The nanobody in this study covered a largely helical surface of the competence protein ComFB from a Gemmatimonadota bacterium, together with adjoining loop residues. The target sequence may represent just one domain of the protein.

Target: MDRRIPRRALHGHHGLDLHGRPARAGAGEGEGGGARRRGVTNVTFEVVQREYAKLRPQLPRFCGCETCRGDVLVFALNRLAPNYVSTPQGEVLVELRLDSDQEKAKLDVALLEGFRKVGLAPRCGARPVQLM

Starting nanobody: QVQLVESGGGLVQAGGSLRLSCAASGRTDDTLLFGWFRQAPGKEREFVAAIYWTVGLTYYADSVKGRFTISRDNAKNTVYLQMNSLKPEDTAVYYCAAYSVRPFTFDASDMDYWGQGTQVTVSS

Folding the sequences together gives this model.
């Protein structure tokens, strides 16, 4: 699909890239793959993914395929408050707050319930398991 | 309905120990997290410790780590809080609380069930 904007990209620039901006100005997207994106990050999503990875090995009977992982993540994320940030400082501060045992308990409950429910009825067709 | 009854509170000298018990009745398979909160006079109720029943994962407030231990007894449907190295700052009413599947946050305002509380007084 089409052009969004941008008026800026094509009018006789001052010799920057074709967008009229320093390549670096929007370039965070080049480094933002699995790491960070320019603009807005949901720290809850990042922390939940890490906590999934820590809990998953403790549940060896769980299927663990990408479909089951996604279903567990969706289950947990829809039961947790998002934490959007726009700066690296904000990201660090939120991560520190979420690292307390009280906050870990909230994450673990949401994830472990996701594991339990998905394991009883995996969409991928894997054998159902009663994990807990 | 889950009903929670605490016991084991009392007066103890600083450095001493107490064990609190929380007997749960009417528990269903969807009651997953049990915890202890405490409230000192004039203060907000604060988190102390919690246990995720089915897998035995435990959680502690920083102020009690290393001194308090939460545990469970499946046969008695009871959660325990072993409190060692008690300090005057631990003086509070201690409440047992339980969390079911429906609420997913672990703040006092989000717990589904509460006991009536047991007084712990630590003298200097």
């Amino acid at each position: 699909m089409d052009r969004r904007i941008p008026r800026r990209a094509l009018h006789g620039h001052h010799g920057l890239d074709l967008h009229g901006r320093p390549a670096r100005a929007g370039a965070g997207e080049g480094e933002g793959g699995g790491a960070r994106r320019r603009g807005v990050t949901n720290v809850t999503f990042e922390v939940v993914q890490r906590e999934y990875a820590k809990l998953r090995p403790q549940l060896p009977r769980f299927c663990g395929c990408e479909t089951c992982r996604g279903d567990v993540l969706v289950f947990a994320l829809n039961r947790l408050a998002p934490n959007y940030v726009s700066t690296p400082q904000g990201e660090v501060l939120v991560e520190l707050r979420l690292d307390s045992d009280q906050e870990k308990a909230k994450l673990d409950v949401a994830l472990l319930e996701g594991f339990r429910k998905v394991g009883l009825a995996p969409r991928c067709g894997a054998r159902p398991v009663q994990l807990m | 309905q889950v009903q929670l009854v605490e016991s084991g509170g009392g007066l103890v000298q600083a450095g001493g120990s107490l064990r609190l018990s929380c007997a749960a009745s009417g528990r269903t398979d969807d009651t997953l997290l049990f915890g202890w909160f405490r409230q000192a006079p004039g203060k907000e109720r604060e988190f102390v410790a919690a246990i995720y029943w089915t897998v035995g994962l435990t959680y502690y407030a920083d102020s009690v780590k290393g001194r308090f231990t939460i545990s469970r007894d499946n046969a008695k449907n009871t959660v325990y809080l072993q409190m060692n190295s008690l300090k005057p700052e631990d003086t509070a009413v201690y409440y047992c609380a339980a969390y079911s599947v429906r609420p997913f946050t672990f703040d006092a305002s989000d717990m589904d069930y509460w006991g009536q509380g047991t007084q712990v007084t630590v003298s200097s």

The surface comprised target residues L55, Q58, Q102, K104, A105, D108, V109, L112 and R116 in helices, and L59, D101, L131 and M132 in loops. All structures were computed, and effects on binding were inferred from the modelled interfaces rather than measured. Both chains were numbered sequentially, without an antibody numbering scheme. Mutations always refer to the binder, and each candidate was compared with its parent, the best design up to that point.

## Candidate 1

T58N in CDR2 was combined with T105Y in CDR3. The starting nanobody could not be placed reliably on the target, so neither threonine had assignable contacts. The predicted effect was negative. The placement remained uncertain, leaving no structural explanation, and the parent was kept.

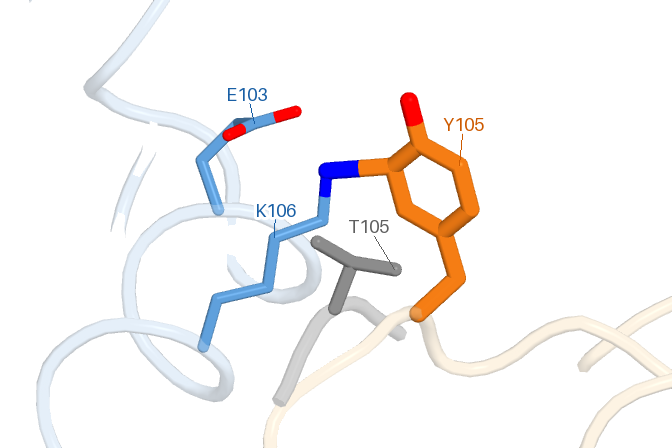
Binder mutation T105Y near target E103 and K106, with the old side chain in gray, the new one in orange and target residues in blue. In every panel, a dashed line is a polar contact in that particular model; only those that persist from model to model count as bonds in the text.

## Candidate 2

L32D put a charge into CDR1, and F106Y added a hydroxyl to a CDR3 ring. Neither original residue had known partners. This pair had a negative predicted effect and was discarded. The binding mode was still unresolved, so contacts offered no reason.

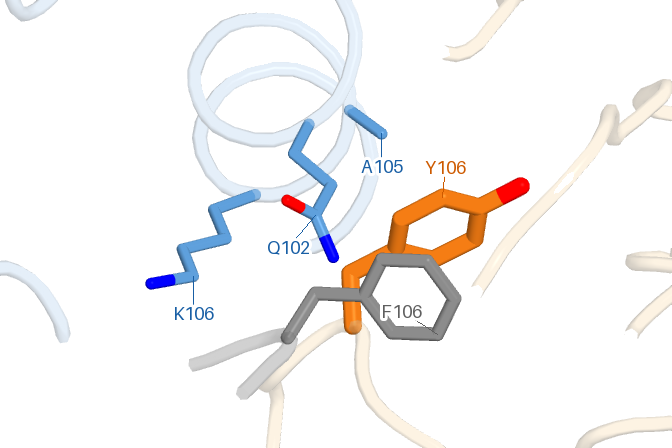
Binder mutation F106Y with target Q102, A105 and K106.

## Candidate 3

L33A in CDR1 and R102S in CDR3 shortened two side chains whose contacts were likewise undefined. The predicted effect was positive, and both mutations were carried forward. The nanobody now adopted a definable position, although neither new residue touched the target consistently. Removing bulk or charge may have let the loops settle, but the contacts did not show how, or which mutation mattered.

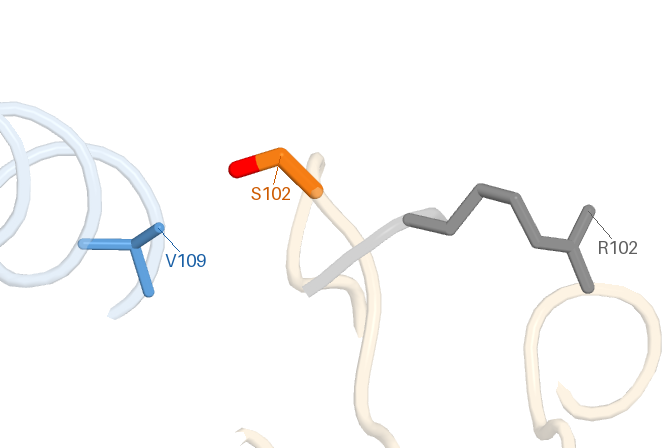
Binder mutation R102S near target V109, with the two designs superimposed.

## Candidate 4

T54M in CDR2 accompanied F104I and F106H in CDR3. In the parent, binder T54 lay against target M132, binder F104 against target V109, and binder F106 against target D101, Q102 and A105. A strongly negative effect was predicted, and the parent stayed. The model no longer settled on an orientation. Replacing both phenylalanines may have removed nonpolar packing against the helix, though T54M could also have contributed.

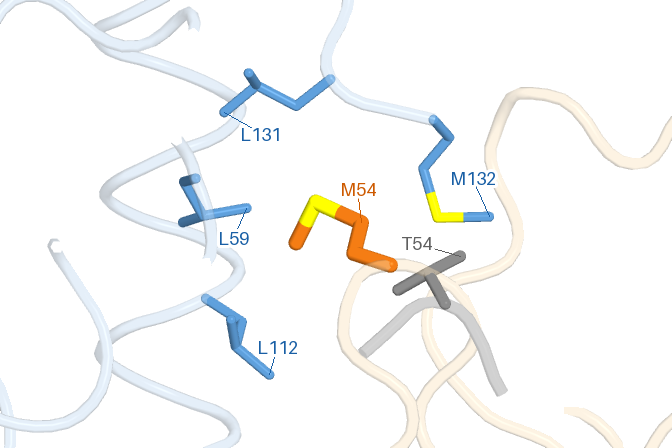
Binder mutation T54M with target L59, L112, L131 and M132.

## Candidate 5

Y52W, F104Y and F106Y enlarged three aromatic side chains. Binder Y52, in CDR2, had rested on target V109 and L112, while the phenylalanines made the contacts just described. The predicted effect was strongly negative, and the candidate was dropped. No dependable complex emerged. A larger ring or poorly satisfied hydroxyls might have disturbed the fit, but the three changes could not be separated.

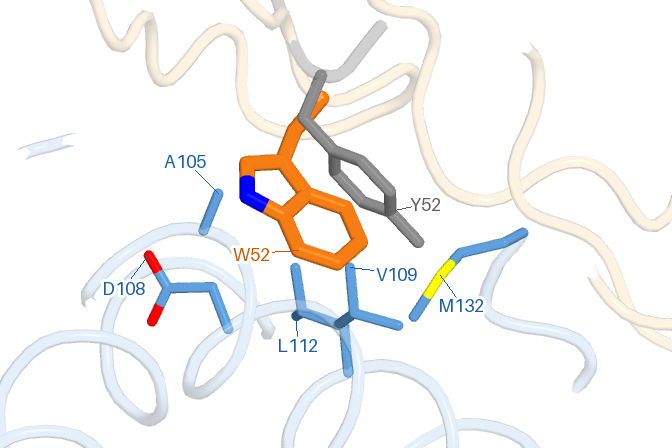
Binder mutation Y52W with target A105, D108, V109, L112 and M132.

## Candidate 6

V55L lengthened a CDR2 side chain that had contacted target L112. On its own, this mutation had a positive predicted effect, and it was retained. The new leucine packed against target L59. Leucine is one carbon larger than valine and branches farther from the backbone, which probably helped it reach into this leucine-rich patch.

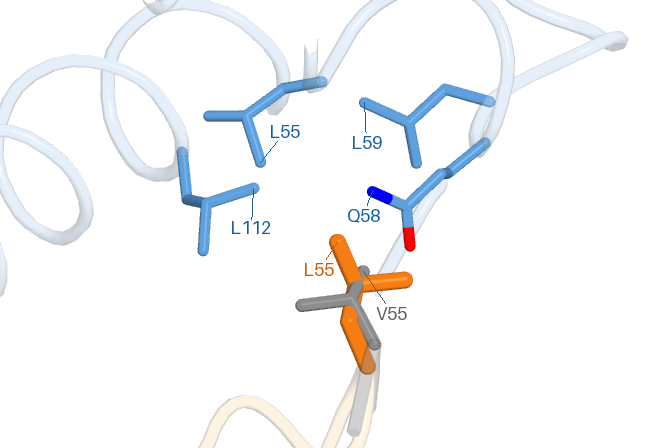
Binder mutation V55L with target L55, Q58, L59 and L112.

## Candidate 7

S102G removed a CDR3 side chain that only grazed target V109. The effect was predicted to be negative, so serine remained. Glycine kept the same marginal contact, and packing therefore did not explain the result. Added loop flexibility was one possible cause.

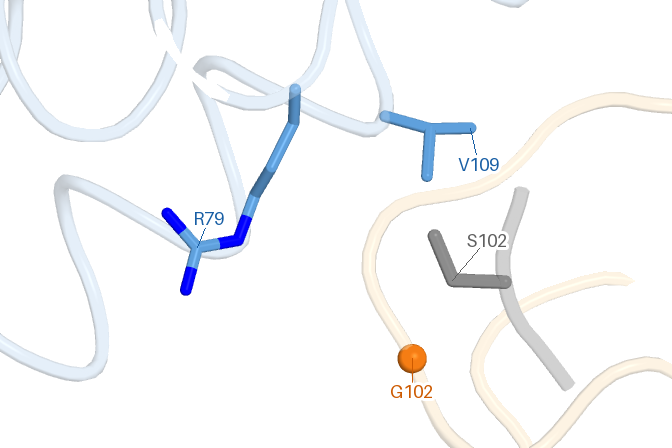
Binder mutation S102G with target R79 and V109.

## Candidate 8

Y59V in CDR2 was paired with T105S in CDR3. Binder Y59 had lain across target D101, K104, A105 and D108, hydrogen bonding to D108, whereas binder T105 only brushed target Q102 and K106. The predicted effect was sharply negative, and neither mutation was kept. The nanobody lost its defined position. Valine offers neither a broad ring nor a hydroxyl, making it the likelier cause, although it was not tested alone.

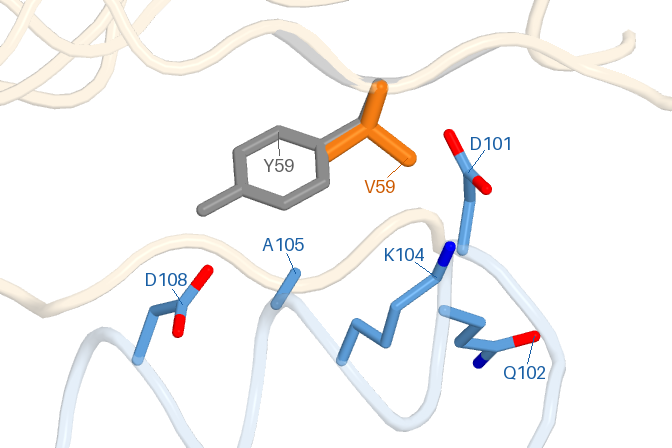
Binder mutation Y59V, overlaid on the parent complex, with target D101, K104, A105 and D108.

## Candidate 9

T31D in CDR1 and M111V in CDR3 altered two residues without persistent target contacts. Together they gave a positive predicted effect and entered the parent. Binder D31 touched target M132, while binder V111 still had no regular partner. Elsewhere, binder Y59 lost contact with target D101, and binder F106 with target A105. These mixed changes did not clearly account for the gain.

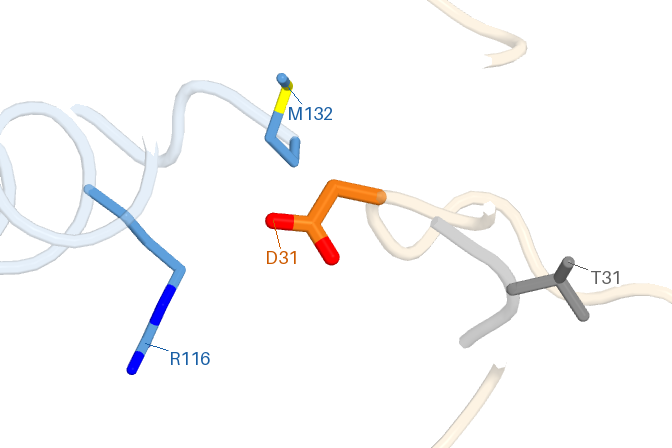
Binder mutation T31D near target R116 and M132, with the two designs superimposed.

## Candidate 10

This candidate carried D29Y in CDR1 with L55A and Y59H in CDR2. Binder D29 had skimmed target M132, and binder L55 now rested on target L112. Binder Y59 covered target K104, A105 and D108, with its hydrogen bond intact. The predicted effect was strongly negative, and the parent was unchanged. The complex became indeterminate, plausibly because alanine gave up hydrophobic reach while histidine could not reproduce the tyrosine's length.

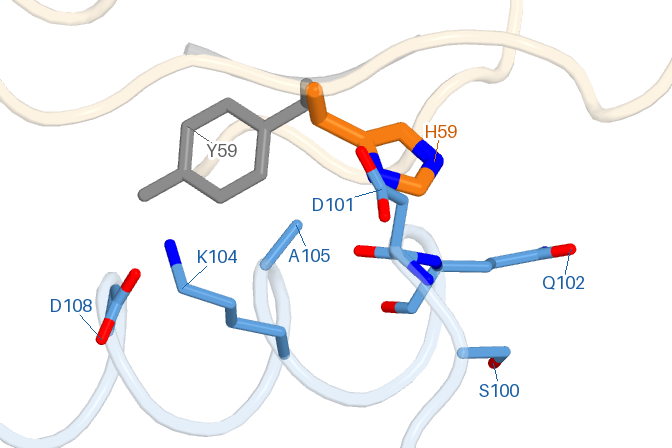
Binder mutation Y59H, overlaid on the parent complex, with target D101, K104, A105 and D108.

## Candidate 11

D30I in CDR1 was combined with F106H. Binder D30 had been at the fringe of target M132, and binder F106 lay against target D101 and Q102. A large negative effect was predicted, and both were rejected. No reliable placement remained. As in candidate 4, the smaller, more polar histidine may have been a poor substitute for phenylalanine, but again it came with another change.

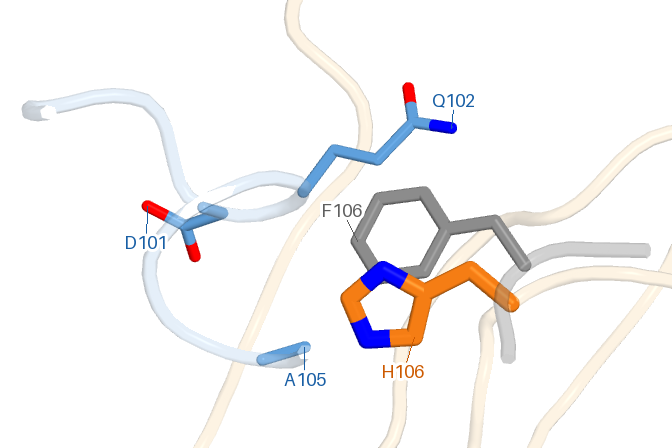
Binder mutation F106H, overlaid on the parent complex, with target D101, Q102 and A105.

## Candidate 12

Y52I and T54I in CDR2 were introduced with D107N in CDR3. Binder Y52 had contacted target L112, while binder T54 and D107 had no stable partners in this parent. The predicted effect was positive, and all three were carried forward.

Binder I52 preserved the contact with target L112, binder I54 packed against target L131 and M132, and binder N107 made no lasting contact. Binder D29 also settled against target M132, and binder Y59 regained target D101, although binder K65 approached the like-charged target K104. Broader hydrophobic coverage may have helped, but no single mutation could be credited.

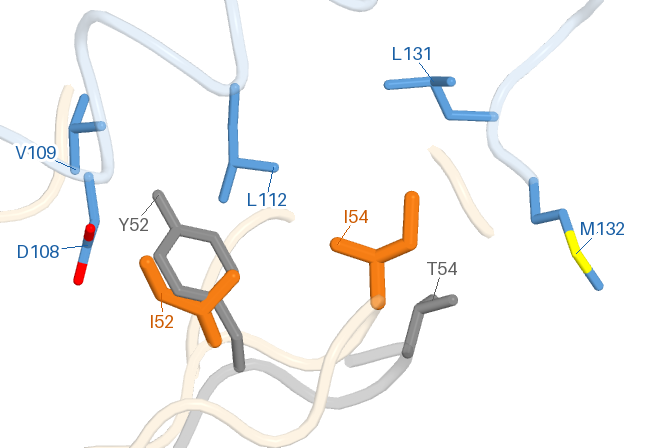
Binder mutations Y52I and T54I with target V109, L112, L131 and M132.

## Candidate 13

V101L enlarged a CDR3 residue that made no consistent contact with the target. The predicted effect was neutral, and valine was kept. Leucine found no partner either, as would be expected for a position outside the interface. Binder Y59 lost its contact with target D101 at no evident cost.

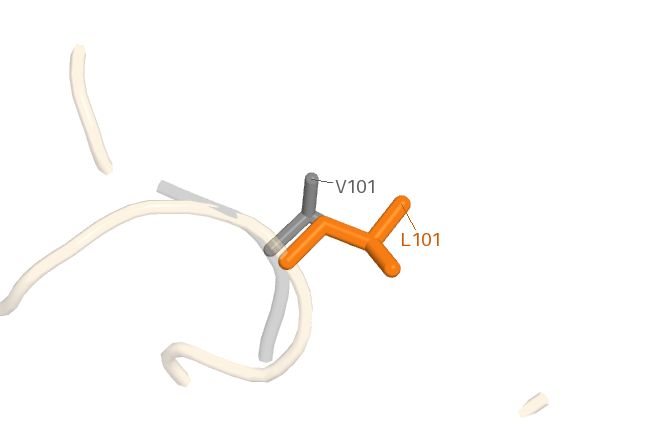
Binder mutation V101L, with no target residue close enough to be drawn.

## Candidate 14

L32P in CDR1 accompanied Y59R. Binder L32 had no regular partner, whereas binder Y59 spanned target D101, K104, A105 and D108 and hydrogen bonded to the last. The pair had a strongly negative predicted effect and was set aside. The orientation could no longer be resolved. Although arginine can pair with aspartate, it may have lacked the ring's flat packing surface, and proline could also have distorted CDR1.

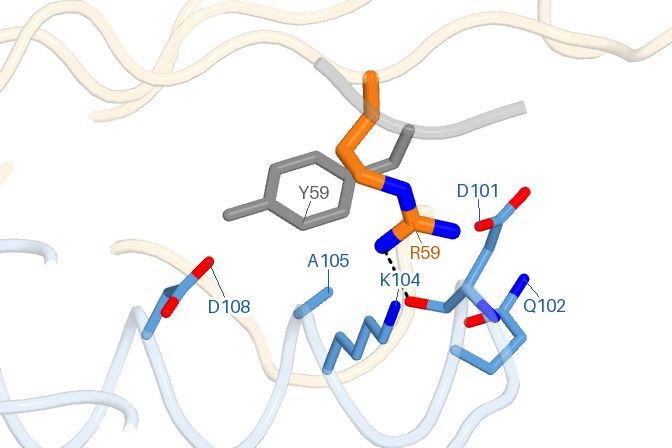
Binder mutation Y59R with target D101, K104, A105 and D108.

## Candidate 15

I54V and L57I made two conservative changes in CDR2. Binder I54 had contacted target L131 and M132, and binder L57 had contacted target L55 and D108. Their predicted effect was negative, so the parent was retained. Binder V54 reached only target M132, and binder I57 only just touched the leucine's former partners. Looser packing probably outweighed any relief from binder K65 moving away from target K104, though each mutation's share was unknown.

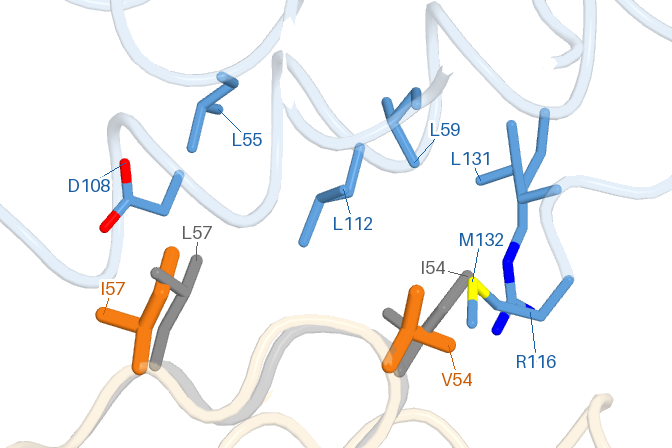
Binder mutations I54V and L57I with target L55, D108, L131 and M132.

## Candidate 16

D29Q, I52D and Y59V were tested together. Binder D29 had rested on target M132 and binder I52 on target L112, while binder Y59 held its site around target D108. The predicted effect was heavily negative, and none was adopted. The model gave no trustworthy arrangement. Besides losing the tyrosine, this candidate put a carboxylate where a leucine had been contacted, which was probably unfavorable.

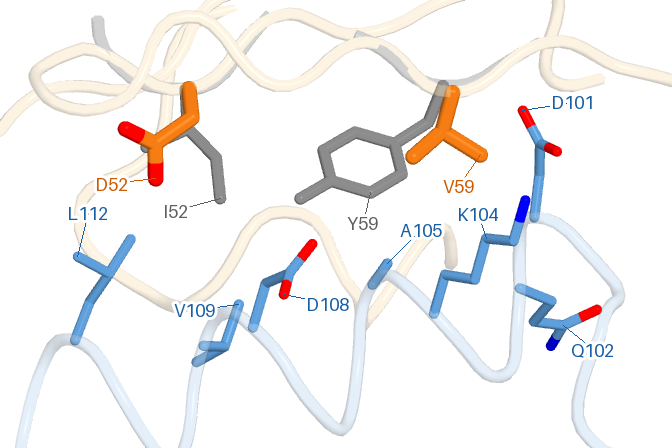
Binder mutations Y59V and I52D, overlaid on the parent complex, with target D101, K104, D108 and L112.

## Candidate 17

D29S, I52L and I54S replaced residues that had touched target M132, target L112, and target L131 and M132, respectively. The predicted effect was essentially neutral, and the parent stayed. Binder S29 had no steady partner, binder L52 lightly touched target D108, V109 and L112, and binder S54 retained only target M132. Contact with target L131 thus appeared dispensable, which pointed toward L57I as the costlier mutation in candidate 15 without proving it.

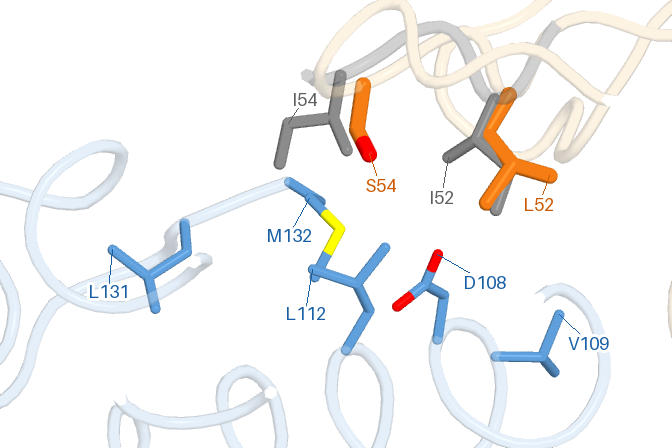
Binder mutations I54S and I52L with target D108, V109, L112, L131 and M132.

## Candidate 18

I52T and L55I in CDR2 were combined with F104R in CDR3. Binder I52 had contacted target L112, binder L55 target Q58, L59 and L112, and binder F104 target A105 and V109. A strongly negative effect was predicted, and the candidate was discarded.

Binder T52 and I55 kept those partners, but binder R104 made no lasting contact and the nanobody shifted. Binder D30 gained a salt bridge with target R116, while binder L32 and W53 met target E113 and M132, respectively. Binder I54 lost target L131, binder L57 lost target L55, and binder K65 left target K104. Putting a charge in place of a ring on a nonpolar patch was a plausible cause, though it was not isolated.

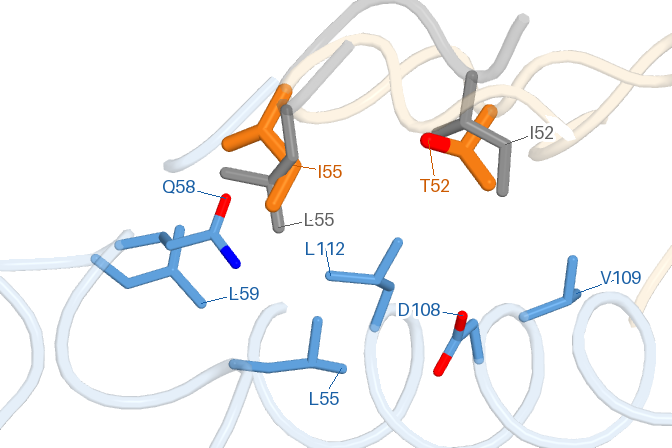
Binder mutations L55I and I52T with target L55, Q58, L59 and L112.

## Final design and target preferences

Candidate 12 was the best design overall, carrying T31D, L33A, Y52I, T54I, V55L, R102S, D107N and M111V. Its interface was modelled with confidence, and its predicted binding was far better than that of the start.

Final nanobody: QVQLVESGGGLVQAGGSLRLSCAASGRTDDDLAFGWFRQAPGKEREFVAAIIWILGLTYYADSVKGRFTISRDNAKNTVYLQMNSLKPEDTAVYYCAAYSVSPFTFNASDVDYWGQGTQVTVSS

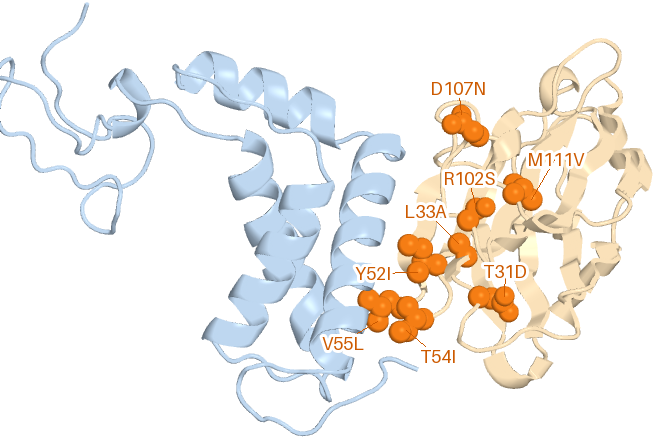
The final complex, with the target in pale blue, the binder in pale orange and side chains that differ from the start as orange spheres.

The predictions favored aliphatic CDR2 side chains over the target's leucines: binder I52 on target L112, binder L55 on target Q58, L59 and L112, and binder L57 on target L55 and D108. Leucine at binder position 55 was the only gain traced to a single mutation. Contacts at the target's C-terminus, made by binder D29 and I54, appeared more tolerant of change.

Along the helix, the models favored binder Y59, with its hydrogen bond to target D108, binder F104 on target A105 and V109, and binder F106 on target D101 and Q102. Every candidate that replaced one of these rings fared worse, though always alongside other mutations. The framework also engaged target D101, through a backbone hydrogen bond from binder Y60 and a salt bridge from binder K65.

The predictions therefore favored keeping all three rings and a nonpolar CDR2 face. They argued against glycine at binder position 102 and, less directly, against charged side chains at binder positions 52 and 104.